# Mutating a minibinder against superoxide dismutase

The target is a Cu-Zn superoxide dismutase from Dikarya.

Target sequence: MVKAVAVLRGDSKVTGTVIFEQESESTPTTITWDISGNDPNAKRGFHIHTFGDNTNGCTSAGPHFNPHNKTHGNRTDETRHVGDLGNIETDAQGNAKGSVTDLLIKLIGPQSVIGRTVVVHAGTDDLGKGGNEESLKTGNAGPRPACGMFPNPPILFLSHPFCHTDLVDLLLGVIGISS

Starting binder: QSNDEAVRFSIMLLVVVHRKKGMSLQEIEAQMYLIAMEFPKEKKRIIKYAQKMLDMSEKDYEKQKKELIRDVKKFKGEQGKVLRLAVEMLEAMQ

Folding the sequences together gives this model.
């Protein structure tokens, strides 16, 4: 089991968490989001972008993660970017909370999305059906009010806990013994 | 009975360590959520103390960091040895 967390922030009120969990490279990835501060009753583009770079805010994340050189689509389409997760849907209070499993997103192996960025867009993803060239690249989803990078998990979570002298491992040991 | 002060100290030092590794405050927040998920009995305290450190001004953070490094001497026994080693390793980081 590998887990990854991104915290969504940007020049907006949109904030939240996105959690990925994958048991092994060959099993589906569970994606869970809890996002607030959006417009009520809206659909917003939700994508993994290529880079884990925030030096120019969410723009630095670059294009959708697309290792197979396909056009933009919906999460359930055969033709899609690996990073194409469709739209999140907000409730009457502007909150989006949900979960989905996905066959293309990986946390384990060469196409892992750890170290990449998730973006919640300001507009609705047209899912590749907008009828213009931009639809096949971005879904016309618009600006990027919030994004977050998935940091690497602590080494202790990926390996045996004994015989590690890493500073993080020592501090986690204090927390684990006391709990 | 847990040592609440040692747990608090460790959580706050984790933030310091991750900042010294060059992680952004946003990335550290994500990392601390992941850590909290792995320690369910301590989840609320991990989030609370990590968020407190992350919300500090740079001035207050530097003050807090210096106090943590100075105050590690308060801890005794095996836990104290571990925490003092952790601070020694932290100070050796470049």
């Amino acid at each position: 089991m590998v887990k990854a967390v991104a915290v969504l922030r940007g020049d907006s009120k949109v904030t939240g968490t996105v959690i990925f969990e994958q048991e092994s490279e060959s099993t589906p990835t569970t994606i869970t989001w809890d996002i607030s501060g959006n417009d009520p009753n809206a659909k917003r583009g939700f994508h993994i972008h290529t880079f884990g770079d925030n030096t120019n805010g969410c723009t630095s994340a670059g294009p959708h993660f697309n290792p197979h050189n396909k056009t933009h689509g919906n999460r359930t389409d055969e033709t899609r970017h690996v990073g194409d997760l469709g739209n999140i849907e907000t409730d009457a209070q502007g909150n989006a909370k949900g979960s989905v499993t996905d066959l293309l997103i990986k946390l384990i192996g060469p196409q892992s999305v750890i170290g990449r960025t998730v973006v919640v867009h300001a507009g609705t993803d047209d899912l590749g059906k907008g009828g213009n060239e931009e639809s096949l690249k971005t879904g016309n989803a618009g600006p990027r009010p919030a994004c977050g990078m998935f940091p690497n998990p602590p080494i202790l979570f990926l390996s045996h806990p004994f015989c590690h002298t890493d500073l993080v491992d020592l501090l986690l040991g204090v927390i684990g013994i006391s709990s | 009975q847990s040592n609440d002060e040692a747990v608090r100290f460790s959580i706050m030092l984790l933030v310091v360590v991750h900042r010294k590794k060059g992680m952004s405050l946003q990335e550290i927040e994500a990392q601390m959520y992941l850590i909290a998920m792995e320690f369910p009995k301590e989840k609320k305290r991990i989030i609370k103390y990590a968020q407190k450190m992350l919300d500090m001004s740079e001035k207050d953070y530097e003050k807090q960091k210096k106090e943590l490094i100075r105050d590690v001497k308060k801890f005794k026994g095996e836990q104290g040895k571990v925490l003092r080693l952790a601070v020694e390793m932290l100070e050796a980081m470049q």

All structures and binding changes here are computed predictions, not laboratory measurements.

## Q26->E, Q31->Y and P40->G

What happens when two hydrogen-bonding glutamines change together? Binder Q26 bonds to the backbone of target V7 and C147, binder Q31 bonds to the backbone of target N152, and binder P40 has no steady contact.

The variant is predicted to destabilize the complex severely, and the model cannot place it reliably. Losing both amide side chains may be responsible, though no single mutation can be blamed.

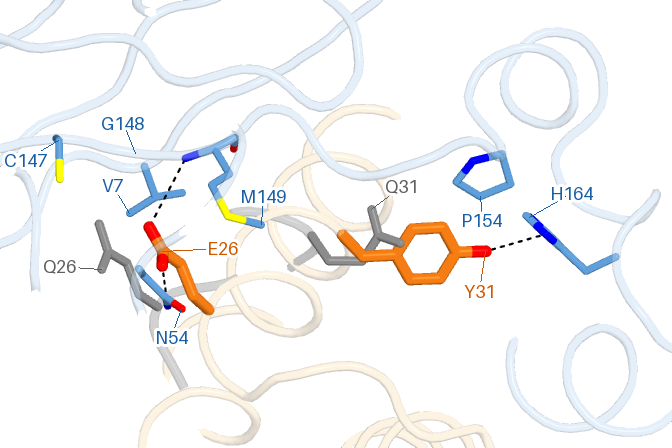
Q26->E and Q31->Y near target V7, C147 and P154, with old side chains gray, new ones orange and target residues blue. Throughout, dashed lines are the polar contacts of just the one model drawn; the text counts only contacts that most of the models share.

## F39->M

Does binder position 39 need a ring? F39 sits in a loop, against target F157, L172, I175 and G176.

Methionine is predicted to be tolerated, with no clear gain. It keeps I175 and G176 and trades the other two for I177, suggesting that a flexible hydrophobic chain can substitute. The starting design stays.

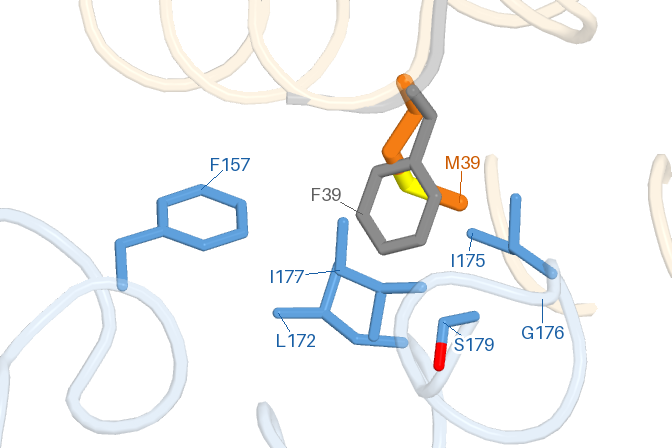
F39->M beside target F157, L172, I175 and I177.

## S10->A, H18->I and E29->S

How do three polar residues take to replacement? Binder S10 touches target L171, V174 and I175, while H18 touches target V168. Binder E29 forms a salt bridge with target R9.

Predicted affinity falls steeply, and no dependable pose emerges. Serine cannot make that salt bridge, which is one possible cause among the three changes.

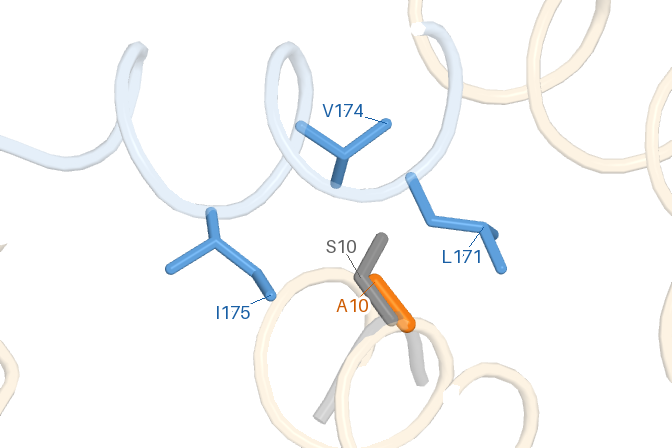
S10->A beside target L171, V174 and I175.

## Q31->F

Can a ring replace Q31 on the binder's second helix? Besides bonding to target N152, this glutamine rests on target P154.

The mutation is predicted to be highly damaging. The binder shifts, and F31 meets target P151, P153, L167 and V168. Both variants with a ring here fare badly, probably because it adds bulk and cannot make the backbone hydrogen bond.

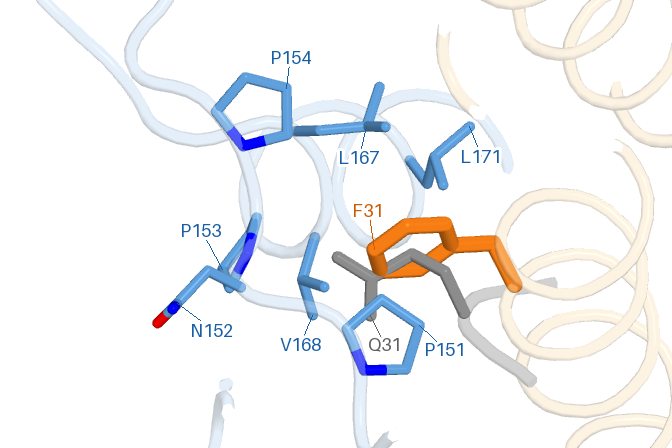
Q31->F among target P151, N152, P154 and L167.

## S10->A

What does S10->A do alone? The serine, on the binder's first helix, faces target L171, V174 and I175.

Alanine is predicted to stabilize the complex, and this becomes the best design so far. The contacts are unchanged, so the benefit likely comes from removing a hydroxyl from a greasy patch and favoring the helix. The earlier triple variant's trouble therefore seems to involve its other mutations.

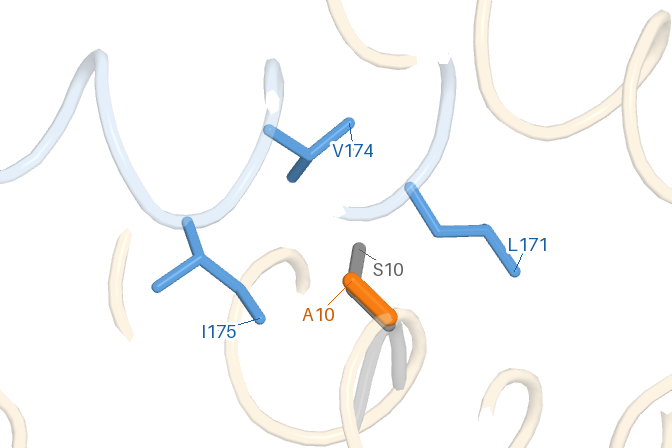
S10->A against target L171, V174 and I175.

## A10->P

Would proline serve against the same three target residues that binder A10 touches?

Predicted affinity falls. P10 keeps all three, but contacts elsewhere disappear, including binder V7 with target I175. Proline lacks a backbone NH and probably distorts the helix.

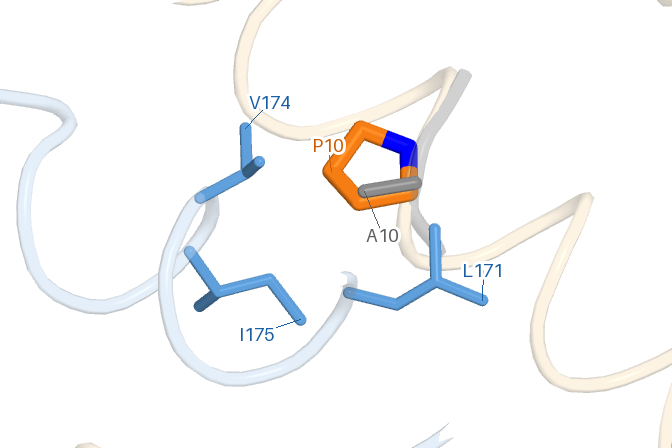
A10->P facing target L171, V174 and I175.

## M23->F

How does a ring fare at binder M23, a loop residue touching target P151?

It is predicted to destabilize the complex. F23 finds no lasting partner, perhaps because a rigid ring cannot bend toward the proline as methionine does.

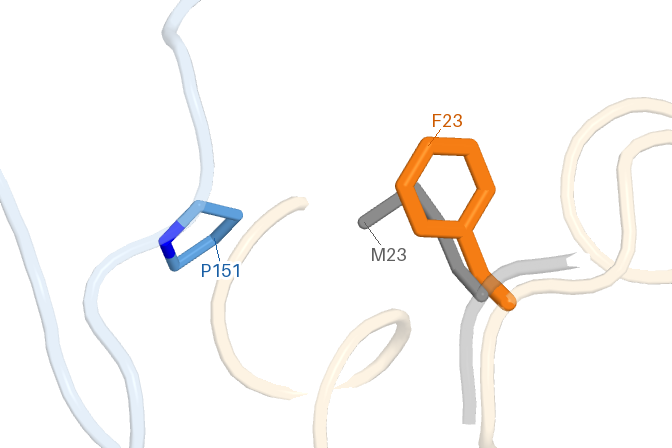
M23->F near target P151.

## V17->A, E27->A and R45->K

What comes of trimming two contacting side chains while swapping a basic one? Binder V17 touches target L167, E27 lies against target M149, and R45 has no steady partner.

The combination is predicted to be damaging. A17 still reaches L167, but A27 only grazes M149 and P151, and binder I35 and F39 lose target F157. Thinner packing is a plausible cause, though the mutations' effects cannot be separated.

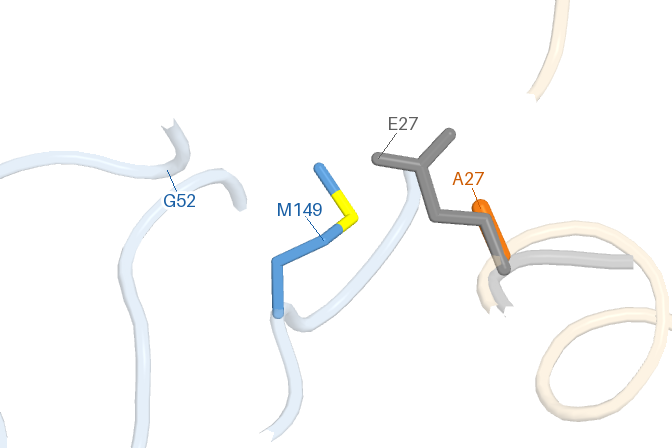
E27->A near target G52 and M149.

## N3->L

What about leucine near the start of the binder's first helix, where N3 only brushes target S178?

Predicted affinity drops. The binder repositions, with L3 on target H164 and binder A10 parted from target L171 and V174. The added hydrophobic residue may encourage a competing, poorer fit.

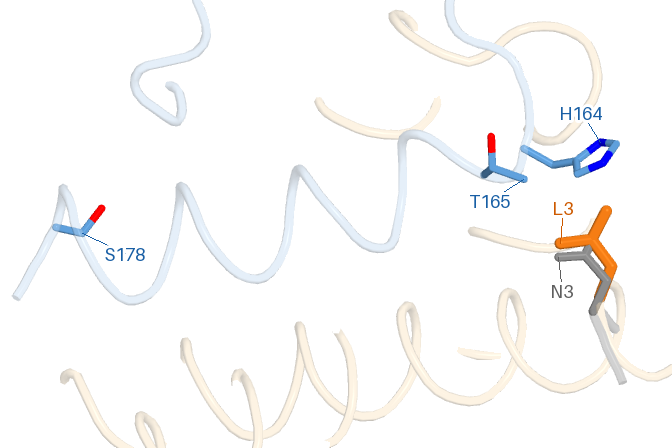
N3->L with target H164, T165 and S178.

## R45->V

Does binder R45, on the third helix, matter without a steady target contact?

Valine here is predicted to be damaging. It makes no steady contact either, and binder A10 loses target I175. Local contacts do not explain this, although valine's weak preference for helices could contribute.

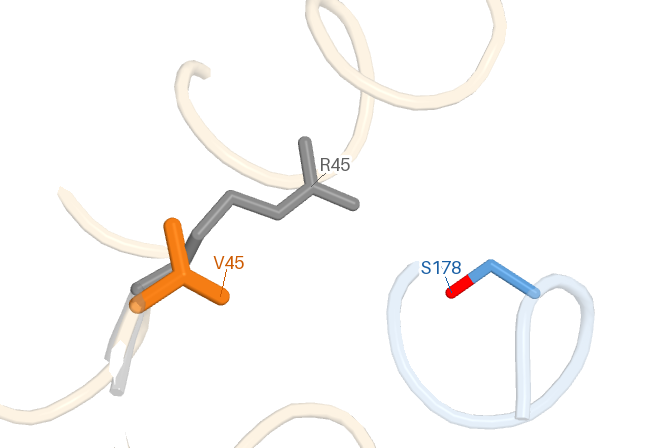
R45->V shown with target S178.

## A30->S

Is there room for a hydroxyl at binder A30, which nestles among target V5, A6, V7 and P151?

The change is predicted to destabilize the complex. S30 gains a hydrogen bond to the backbone of target V7 but loses V5. That bond apparently does not repay burying a polar group in a snug, nonpolar spot.

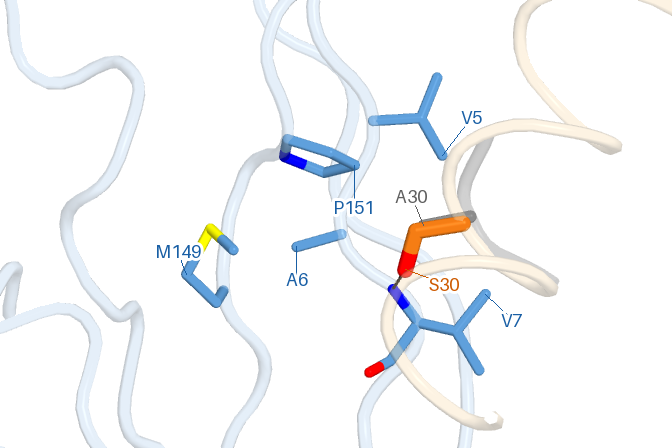
A30->S among target V5, A6, V7 and P151.

## M37->L, F39->Y and L85->Q

How do three changes to hydrophobic contacts add up? Binder M37 touches target I19, F39 sits against target F157, L172, I175 and G176, and L85 touches target L170.

Predicted affinity rises, making this the best design so far. All three positions keep their partners, and Y39 adds a hydrogen bond to the backbone of target L172. Adding a bond without surrendering packing could explain the gain, but the tyrosine is never tested alone.

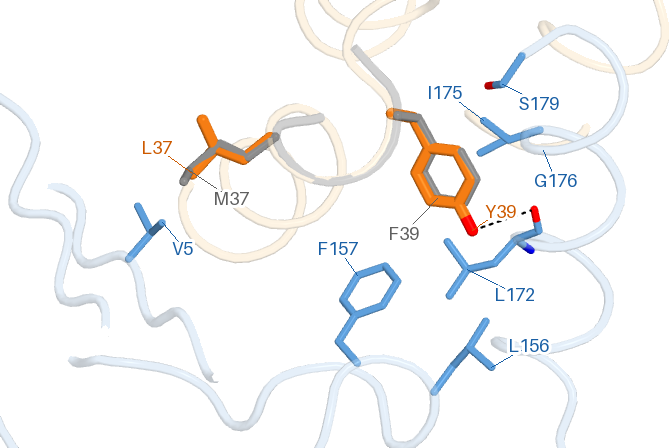
F39->Y and M37->L with target V5, F157, L172 and I175.

## E42->D, Q79->F and A86->D

Can the binder's third and fifth helices take two aspartates and a ring? Binder E42 touches target I175 and hydrogen-bonds to S178. Binder Q79 touches target I177, and A86 touches target L171.

This set is predicted to be severely damaging. The pose changes, neither aspartate holds a contact, and F79 lands on target L171. D42 may be too short, and D86 puts charge where a leucine was packed, but either explanation is tentative.

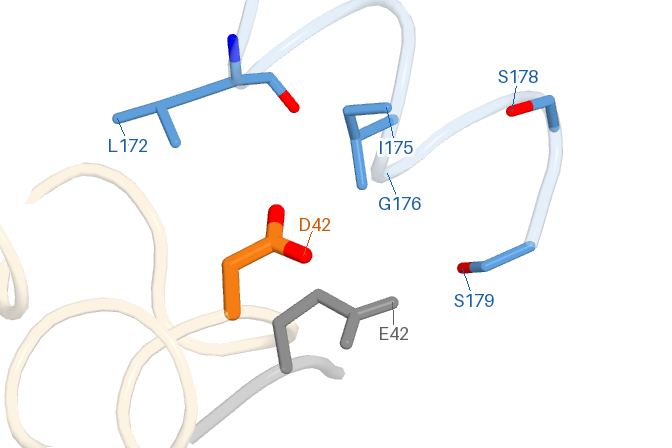
E42->D near target I175 and S178.

## Q26->N

Can a shorter amide stand in for binder Q26, which bonds to the backbone of target V7 and C147 and leans on R9?

Asparagine is predicted to be tolerated, with little overall change. It bonds to the backbone of target V7 and M149, suggesting that either amide can anchor this site. The best design so far keeps Q26.

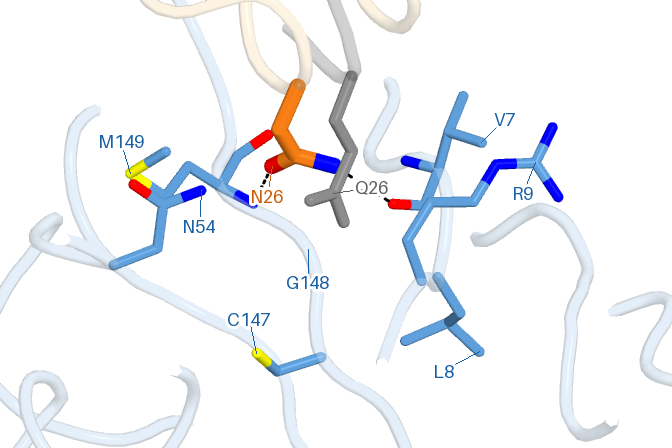
Q26->N beside target V7, C147 and M149.

## A6->I

What does a larger side chain do at binder A6, which only skims target V174?

Predicted affinity falls. I6 makes just glancing contact with target V174 and S178, while binder A10 loses target L171. The bulk may nudge the helix without adding useful packing.

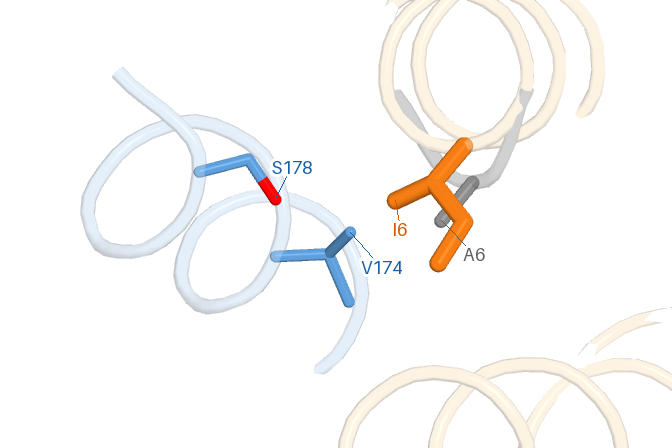
A6->I near target V174 and S178.

## What this target wants

The best design overall carries S10->A, M37->L, F39->Y and L85->Q, and its predicted affinity is far above the starting binder's.

Final binder: QSNDEAVRFAIMLLVVVHRKKGMSLQEIEAQMYLIALEYPKEKKRIIKYAQKMLDMSEKDYEKQKKELIRDVKKFKGEQGKVLRQAVEMLEAMQ

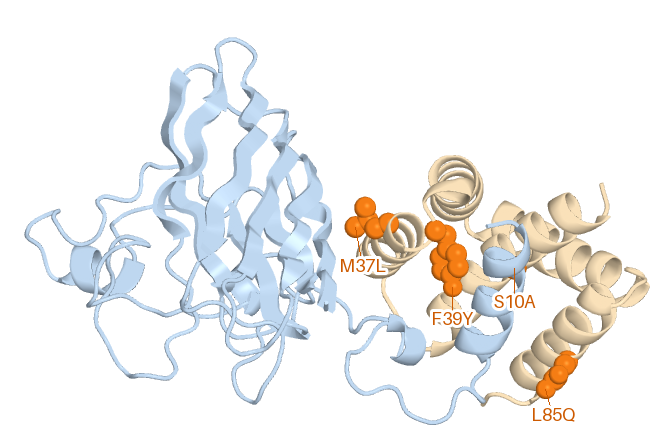
The final complex, with the target pale blue, the binder pale orange and mutated side chains as orange spheres.

The predictions favor a binder that grips two surfaces. Against the target's helical L167 to I175 stretch, they favor nonpolar binder residues: a small A10, flanked by L13, L14, V17, V82 and A86. Binder position 39 accepts phenylalanine or methionine, and the best design has tyrosine there, alongside L37 and Q85.

Against the target's strands and adjoining loop, the predictions favor alanine at binder position 30 and backbone-bonding amides at 26 and 31. Binder E29 and E38 form modelled salt bridges with target R9 and K3, though neither is tested alone.

The predictions disfavor rings at binder positions 23 and 31, proline at 10, serine at 30, and added hydrophobic residues at the peripheral positions 3, 6 and 45. Here, a new contact seldom appears to compensate for disturbing the existing fit.